Antibody mutations against the RimM PRC barrel domain

The surface this antibody Fv covers is a stretch of strands and neighbouring loops, with both aliphatic and charged side chains, on the PRC barrel domain of ribosome maturation factor RimM from Heliobacterium modesticaldum. All structures and outcomes here are computed predictions, with no experimental check.

Target: PDSYYHFQLEGLSVFTEAGERLGQIEEILETGSNDVYVVRQASPPGEVLIPALKSVVLKVDLAAGTMTVRLPDGL

Starting Fv: VH: EVQLVQSGAEVKKPGESLKISCKGSGYNFAGSPHGWVRQMPGKGLEWMGLILPVYDMTEYSPSFQGQVTISADKSITTAYLQWSSLKASDTAMYYCARINNQLARALDSWGQGTLVTVSS VL: DIVMTQTPLSSPVTLGQPASISCRSSQSLQDFFGTNLLSWLQQRPGQPPRLLIYEASKRFSGVPDRFSGSGAGTDFTLKISRVEAEDVGVYYCMQSFTLLFTFGGGTKVEIK

Predicted structure:
């Protein structure tokens, strides 16, 4: 990863820019080009796949235990 | 109603190129990952890879990396599977399927399949 | 790769009798929330596969209640309580724990 080990990111709460909580990082999947964060929540059950792109991952705050992301329209 | 409609059967010769399609309707195509599955004659199912169209992000099974290209056109809600140079061993049925992230990534909708026959 | 091992390879069964299919994964398919990312698919002769069971035990919409799934972690079972003629086909387990999905080898259910 750019500045972080996977163990530092697993468990972080992921929020949109507007403050909506998407869930927490359950798993980090390696791909040919970019890692994919599997962000899951229990209620309602579901997941969102977040690619580790600079245009998507806006902020990581390890002290707060959060990641802020920008989602494209239609996601 | 969720539907995946694939392009028709193909009969090709070794060395020819081919691009088959899978048109989705009745759901958020761009936000849903789509997978391709190969079934060789008389054999089981093999995962080829997926695309998440909104990010144009692909992931290939190691056996298929470099062998095929998966792509999508969000504007016409269509996913594609493509070979630059077919081999006789590519003879198989090819299915597209929608990955439903709300159902634990189950493949909850399948295309009808595209039979590709490659022979001299 | 997560290896999915299915048994038996073939399950001939008398109409109206039960069938049981086993699937074992090479690692746990259970996530943080206790959800098992294991599905069962049915492929009738000449047809595409269709989803029967997701999350190891939840029936997909429109699937008859004679189909049930159970298990957790690495060991999973699909049961058909009373096999009907329309249940002939090949059944596959599938893991979606990673984005590199893998399938079991399939179990052919047929009427004897």
């Amino acid at each position: 990863p750019d500045s972080y080990y996977h163990f530092q990111l697993e468990g972080l709460s992921v929020f949109t820019e507007a403050g909506e909580r998407l869930g927490q990082i359950e798993e980090i999947l390696e791909t040919g080009s970019n890692d994919v964060y599997v962000v899951r929540q229990a209620s309602p059950p579901g997941e969102v796949l977040i690619p580790a792109l600079k245009s998507v991952v806006l902020k990581v705050d390890l002290a707060a235990g959060t990641m802020t992301v920008r989602l494209p329209d239609g996601l | 109603e969720v539907q995946l409609v694939q392009s028709g059967a193909e009969v090709k010769k070794p060395g020819e190129s081919l691009k088959i399609s899978c048109k989705g309707s009745g759901y958020n195509f761009a936000g849903s990952p789509h997978g391709w599955v190969r079934q060789m004659p008389g054999k089981g199912l093999e995962w080829m890879g997926l695309i998440l169209p909104v990010y144009d992000m692909t992931e290939y099974s190691p056996s298929f990396q470099g062998q095929v290209t998966i792509s999508a056109d969000k504007s016409i809600t269509t996913a594609y599977l493509q070979w630059s140079s077919l081999k006789a061993s590519d003879t198989a049925m090819y299915y597209c399927a929608r990955i439903n992230n709300q159902l634990a990534r189950a493949l909850d909708s399948w295309g009808q399949g595209t039979l590709v026959t490659v022979s001299s | 790769d997560i290896v999915m091992t299915q048994t038996p390879l073939s399950s001939p069964v008398t109409l109206g009798q039960p069938a049981s299919i086993s699937c074992r994964s090479s690692q746990s398919l259970q996530d943080f929330f206790g959800t098992n990312l294991l599905s069962w698919l049915q492929q009738r002769p000449g047809q595409p596969p269709r989803l029967l069971i997701y999350e190891a035990s939840k029936r997909f919409s429109g699937v008859p209640d004679r189909f049930s799934g159970s298990g957790a972690g690495t060991d999973f079972t699909l049961k058909i309580s009373r096999v009907e003629a329309e249940d002939v086909g090949v059944y596959y387990c599938m893991q979606s724990f990673t984005l590199l999905f893998t399938f079991g080898g399939g179990t052919k259910v047929e009427i004897k």

Antibody residues are marked heavy or light and numbered sequentially along each chain; unmarked residues belong to the target. Each mutant is built on and compared with the baseline, the best design so far.

1. Heavy Q102I replaces a CDR-H3 glutamine that only grazes P45, G46 and E47. It is predicted to weaken binding, so the glutamine stays. The mutant cannot be placed reliably, and such faint contacts do not explain the loss.

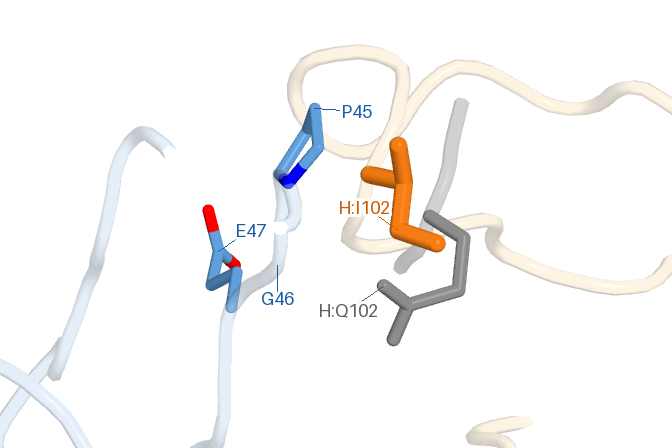
Heavy Q102I beside P45, G46 and E47, with the old side chain gray, the new one orange and target residues blue. Dashes in these pictures mark polar contacts in a single prediction; the text counts only contacts that most of the models share.

2. Heavy E59S/R105G changes a CDR-H2 glutamate resting on T31 and a CDR-H3 arginine that forms a salt bridge with E47 but lies near the like-charged R40. Predicted affinity falls, and the baseline stands. No dependable pose emerges; losing the bridge is a plausible cause, though either mutation could be responsible.

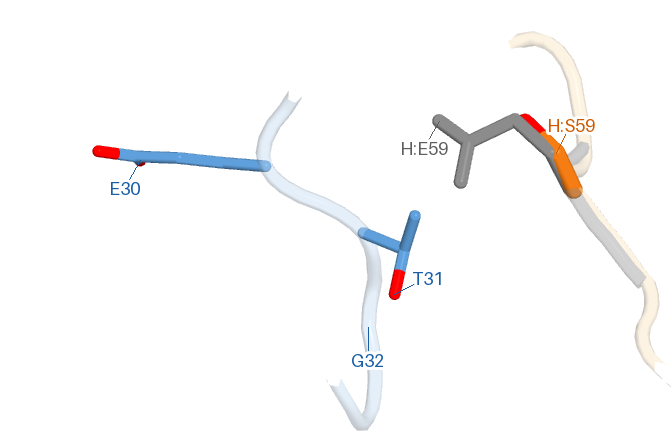
Heavy E59S, laid onto the baseline pose, with E30, T31 and G32.

3. Light D31N neutralizes a CDR-L1 aspartate paired with R40. The modelled interaction gets stronger, and this becomes the baseline. The asparagine hydrogen-bonds to E26 and E27, while heavy N101 loses its hydrogen bond to E47. Beside these glutamates, a neutral hydrogen-bond donor probably fits better than another negative charge, even at the cost of a salt bridge.

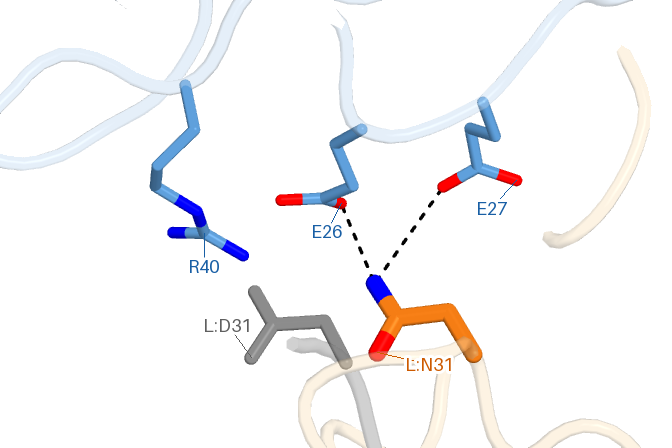
Light D31N with E26, E27 and R40.

4. Heavy R105N shortens the arginine, which now bridges to both E27 and E47. Predicted affinity falls, so the arginine stays. The asparagine lies against L29, and heavy P33, L52 and Y55 gain contacts with L49, but these apparently cannot repay the lost charge pairing.

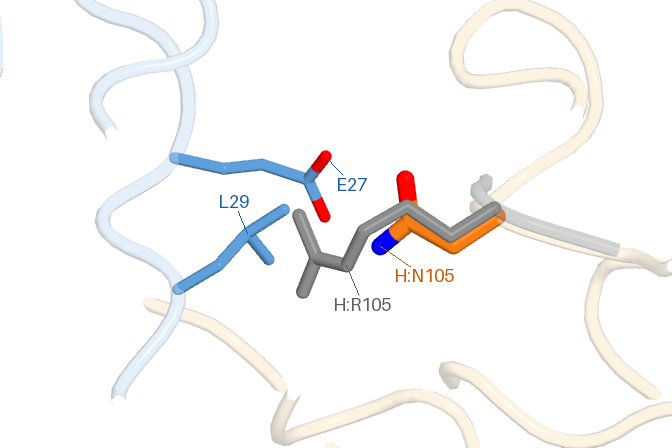
Heavy R105N with E27 and L29, the baseline laid onto the mutant's pose.

5. Heavy R105Y puts an aromatic ring in place of the same arginine between E27 and E47. This is predicted to weaken binding greatly and is dropped. There is no trustworthy pose to inspect, but tyrosine also lacks the charge, and its rigid bulk may be harder to accommodate.

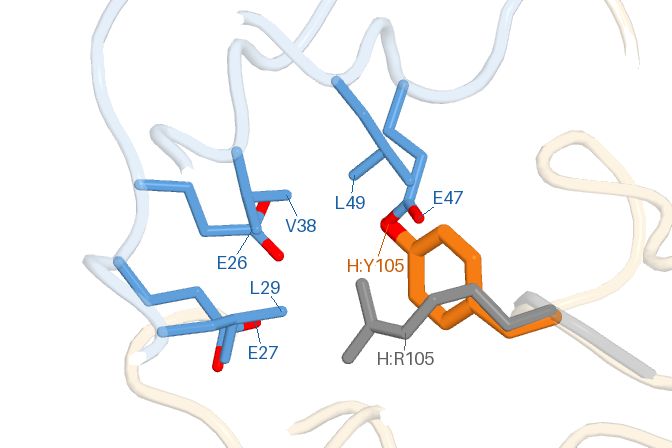
Heavy R105Y, laid onto the baseline pose, near E27, L29, E47 and L49.

6. Heavy N101H/light N31H changes a CDR-H3 asparagine lying against E47 and L49, and the asparagine bonded to E26 and E27. The modelled interaction gets weaker, and neither is kept. Heavy H101 adds a hydrogen bond to E47, but light H31 bonds only to E27 and light L99 leaves V36. Those losses may outweigh the gain.

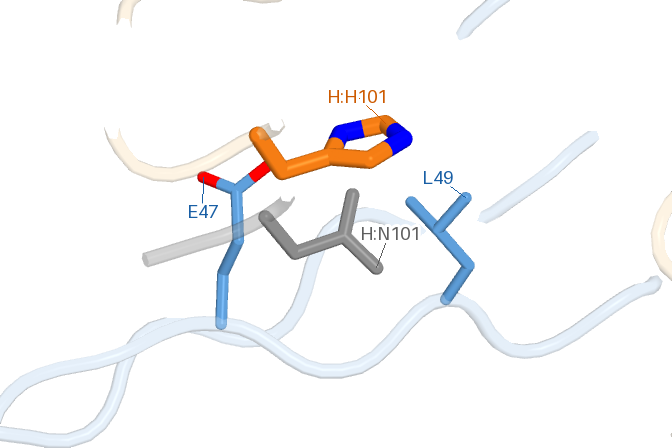
Heavy N101H with E47 and L49.

7. Heavy N101L/light F97R replaces that asparagine over E47 and L49, plus a CDR-L3 phenylalanine that brushes E27 and L29. Predicted affinity rises, and both enter the baseline. The leucine keeps the packing and adds a backbone-to-backbone hydrogen bond with E47, while the arginine forms a salt bridge with E27. Nonpolar cover for L49 and the new charge pair could each contribute.

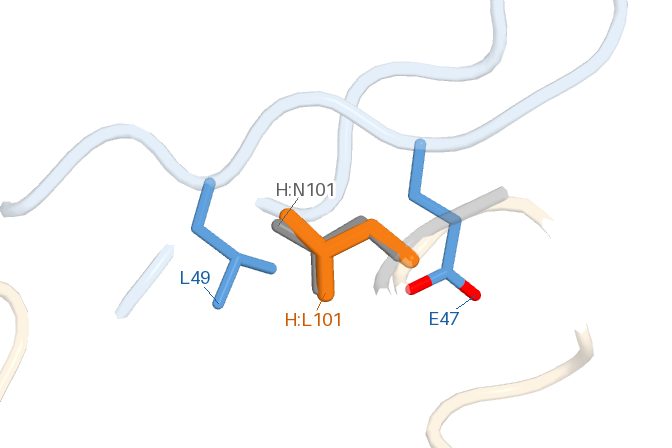
Heavy N101L with E47 and L49.

8. Heavy L101N/light L99S reverts the leucine over E47 and L49 and shrinks a CDR-L3 leucine seated on L29 and V36. Predicted affinity falls sharply, so both leucines stay. The backbone bond to E47 disappears, and the serine bonds to the backbone of E30 instead of packing. Polar side chains probably cover this hydrophobic patch poorly.

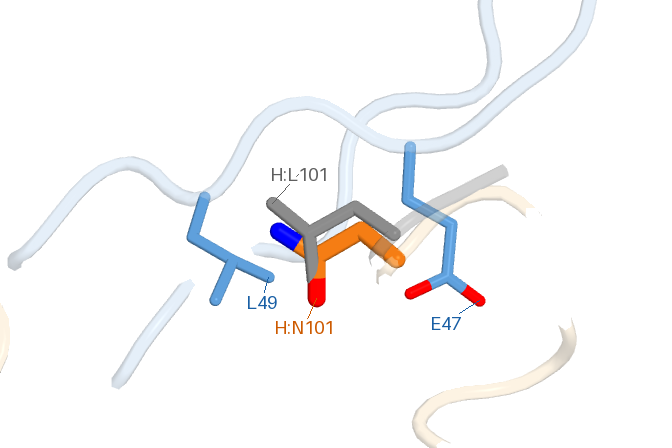
Heavy L101N with E47 and L49.

9. Heavy N28R/light N31Y enlarges a CDR-H1 asparagine skimming G74 and L75, and the CDR-L1 asparagine, now only just reaching E27. The modelled interaction gets much weaker, and the baseline holds. The arginine remains peripheral, while the tyrosine packs against E27. Light F32 replaces light F33 on E26 and heavy L101 loses its backbone bond, suggesting that added bulk disturbs neighbouring loops.

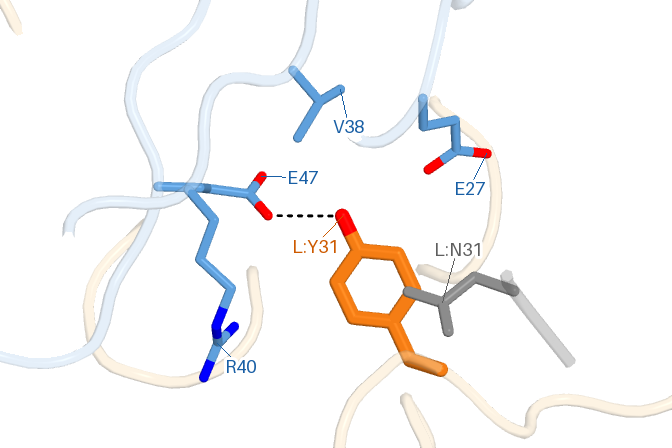
Light N31Y with E27, V38, R40 and E47.

10. Light L37F/L100H alters CDR-L1 and CDR-L3 leucines with no consistent target contact. The pair is predicted to strengthen binding and is carried forward. The phenylalanine grazes E47, and the histidine stays off the target. Heavy Q102 gains a hydrogen bond to the G46 backbone as heavy L101 loses its own to E47. The benefit may be indirect, through loop positioning.

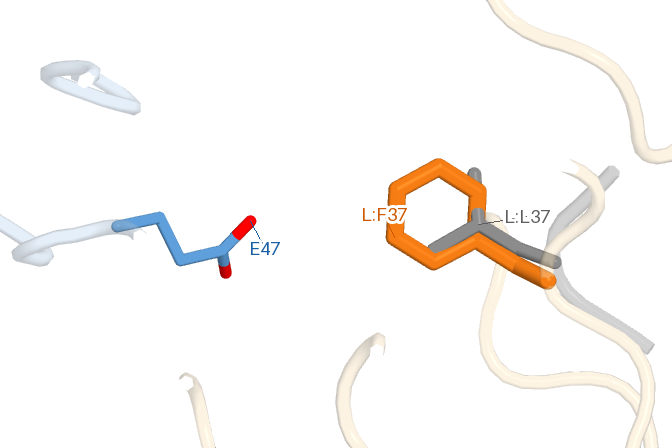
Light L37F beside E47.

11. Heavy L101N/light L99F changes the leucine on E47 and L49 and the one on L29 and V36. Predicted affinity falls, and both are rejected. Yet the asparagine hydrogen-bonds to E47, and the phenylalanine extends its packing to T31 and L49. The contacts leave this unexplained: touching more need not mean fitting better.

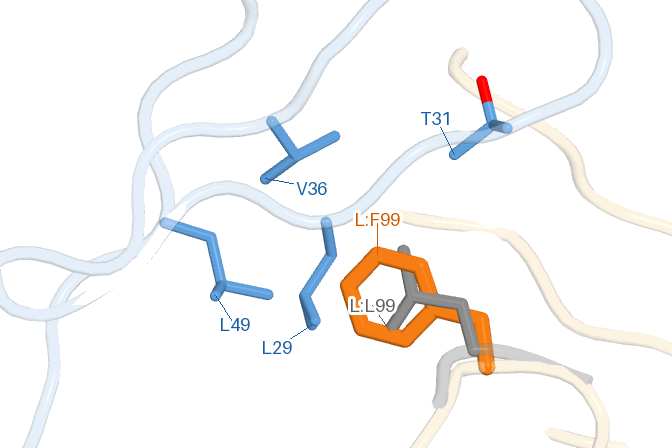
Light L99F with L29, T31, V36 and L49.

12. Heavy L101I/light F37L swaps the leucine on E47 and L49 for its isomer and removes the ring grazing E47. The modelled interaction gets far weaker, so the baseline is unchanged. The isoleucine touches the same residues, while light L37 falls out of reach. Branching nearer the backbone or lost support from the ring might matter, but the effects cannot be separated.

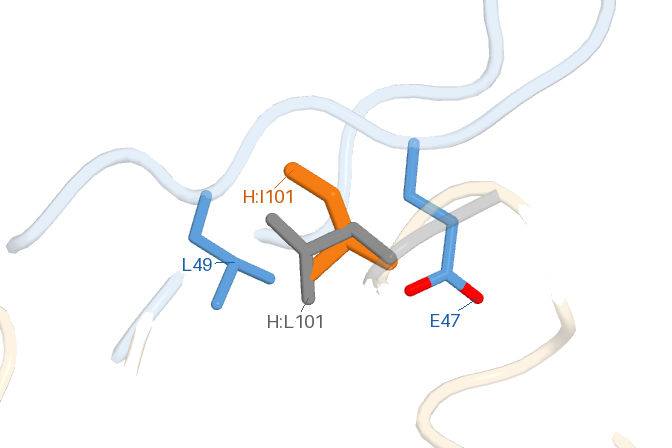
Heavy L101I with E47 and L49.

13. Heavy V54G/light F32K removes a CDR-H2 valine resting on P72 and L75, and a CDR-L1 phenylalanine now without a stable partner. Predicted affinity rises, giving a new baseline. The lysine forms a salt bridge with E10. The glycine makes little contact, but heavy L52 settles on P51 and heavy M57 on T31. The new charge pair or this repacking may outweigh losing the links from heavy Q102 to the G46 backbone and from heavy R105 to E27.

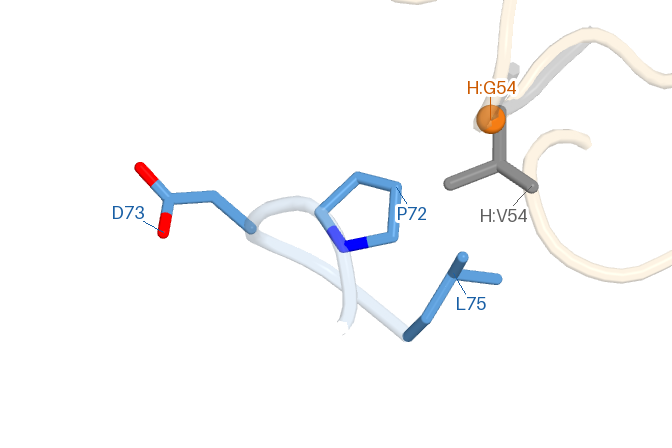
Heavy V54G with P72, D73 and L75.

14. Heavy G54A/M57F changes the glycine near P72 and L75 and a CDR-H2 methionine spanning T31, N34, V36 and P51. Predicted affinity is about the same, and the baseline stays. The alanine restores packing against P72 and L75, while the phenylalanine keeps only V36 and P51, so gain and loss may cancel.

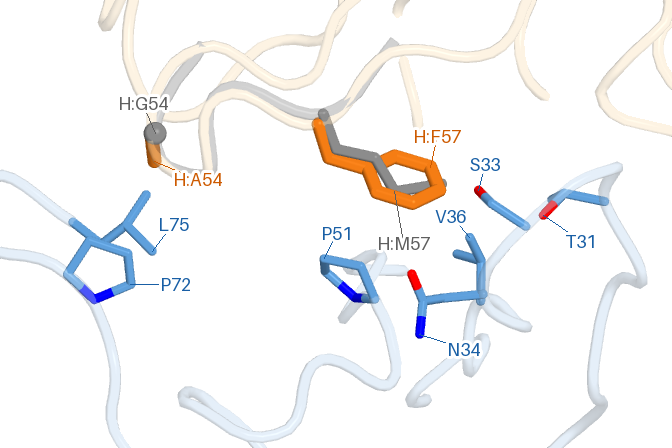
Heavy G54A/M57F with T31, N34, V36, P51, P72 and L75.

15. Heavy E59H/R105I replaces the glutamate that touches T31 and hydrogen-bonds to the G32 backbone, and the arginine paired with E47. This is predicted to weaken binding severely and is discarded. The histidine keeps only the T31 packing, and the isoleucine merely brushes L29. The lost polar links are the likely cause, alongside reduced packing by heavy L52 and M57.

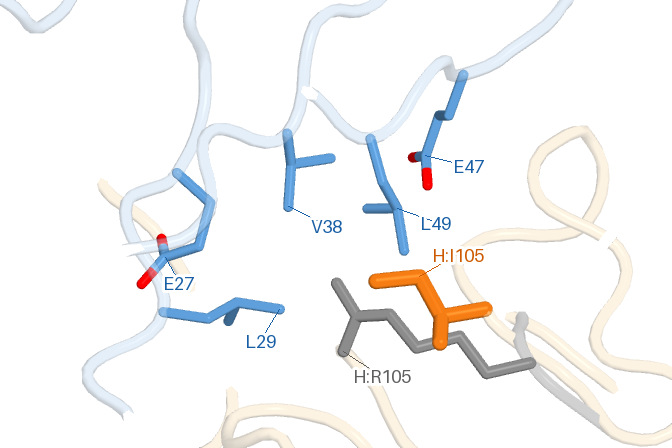
Heavy R105I with E27, L29, V38, E47 and L49.

16. Heavy Y55M/light N31Y changes a CDR-H2 tyrosine nestled against P51, V56 and P72, and the asparagine skimming E26 and E27. The modelled interaction gets weaker, and neither is retained. The methionine trades V56 for I50, and the new tyrosine lies on E27 and bonds to the E26 backbone. Light K32 loses E10 and heavy R105 approaches R40, so poorer electrostatics may contribute.

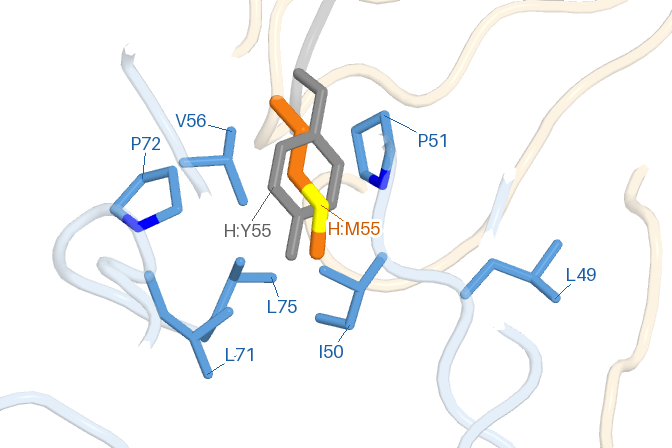
Heavy Y55M with I50, P51, V56 and P72.

17. Heavy A30N/M57F alters a CDR-H1 alanine at the edge of L75 and the methionine across T31, N34, V36 and P51. The modelled interaction is essentially unchanged, so the baseline remains. The asparagine only grazes D73 and L75. The phenylalanine again holds V36 and P51, which may be this position's main job.

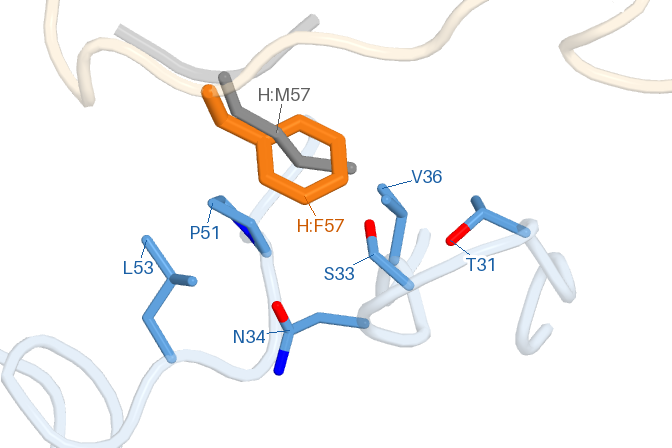
Heavy M57F with T31, N34, V36 and P51.

18. Heavy R105L/light F33Y replaces the arginine bridged to E47 and a CDR-L1 phenylalanine lying on E26. Predicted affinity falls steeply, and the mutant is set aside. The leucine still touches E47, and the tyrosine reaches R40 as well as E26. As with the single mutations of heavy R105, the missing charge is the likeliest cause.

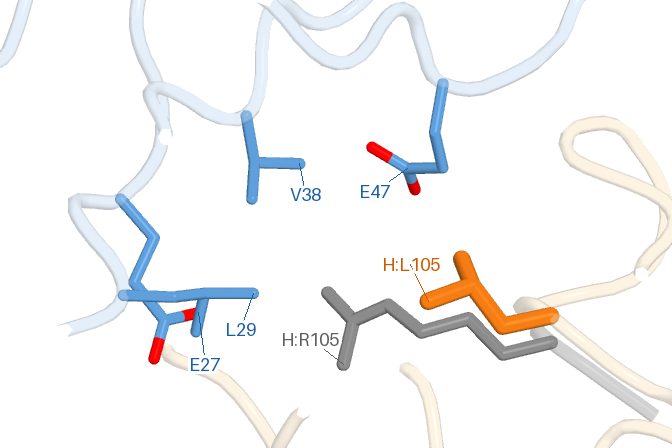
Heavy R105L with E27, L29, V38 and E47.

The best design overall is mutant 13, carrying heavy V54G/N101L and light D31N/F32K/L37F/F97R/L100H. Its predicted binding is far stronger than that of the starting Fv, and its interface is modelled with confidence.

Final Fv: VH: EVQLVQSGAEVKKPGESLKISCKGSGYNFAGSPHGWVRQMPGKGLEWMGLILPGYDMTEYSPSFQGQVTISADKSITTAYLQWSSLKASDTAMYYCARINLQLARALDSWGQGTLVTVSS VL: DIVMTQTPLSSPVTLGQPASISCRSSQSLQNKFGTNFLSWLQQRPGQPPRLLIYEASKRFSGVPDRFSGSGAGTDFTLKISRVEAEDVGVYYCMQSRTLHFTFGGGTKVEIK

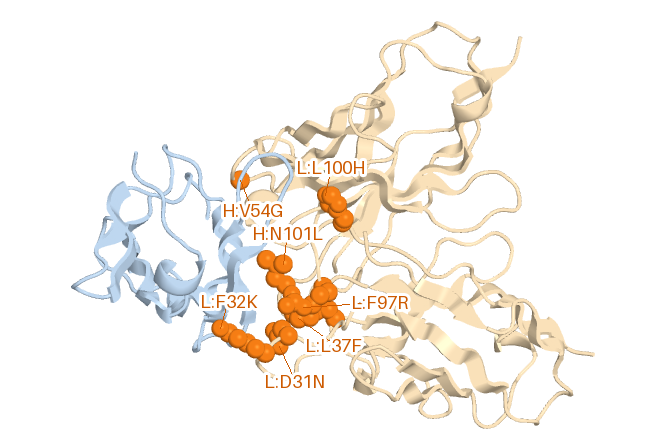
The final complex, with the target pale blue, the antibody pale orange and side chains that differ from the start as orange spheres.

The predictions favor long, positive side chains facing the target's glutamates: heavy R105 at E47, light R97 at E27 and light K32 at E10. Heavy R105 has the clearest support, since the other two arrive in paired mutations. Beside E26 and E27, a small neutral amide is preferred at light 31.

They also favor hydrophobic cover, with leucine at heavy 101 over L49, leucine at light 99 over L29 and V36, and tyrosine at heavy 55 against P51, V56 and P72. Heavy 57 appears to accept methionine or phenylalanine, while heavy E59 and Q102 hydrogen-bond to the target backbone.

The changes to avoid are uncharged residues at heavy 105, isoleucine at heavy 102 and aspartate at light 31. On the less certain evidence of paired mutations, the predictions also disfavor rings at light 31 and the polar, aromatic or differently branched replacements tried for the two interface leucines.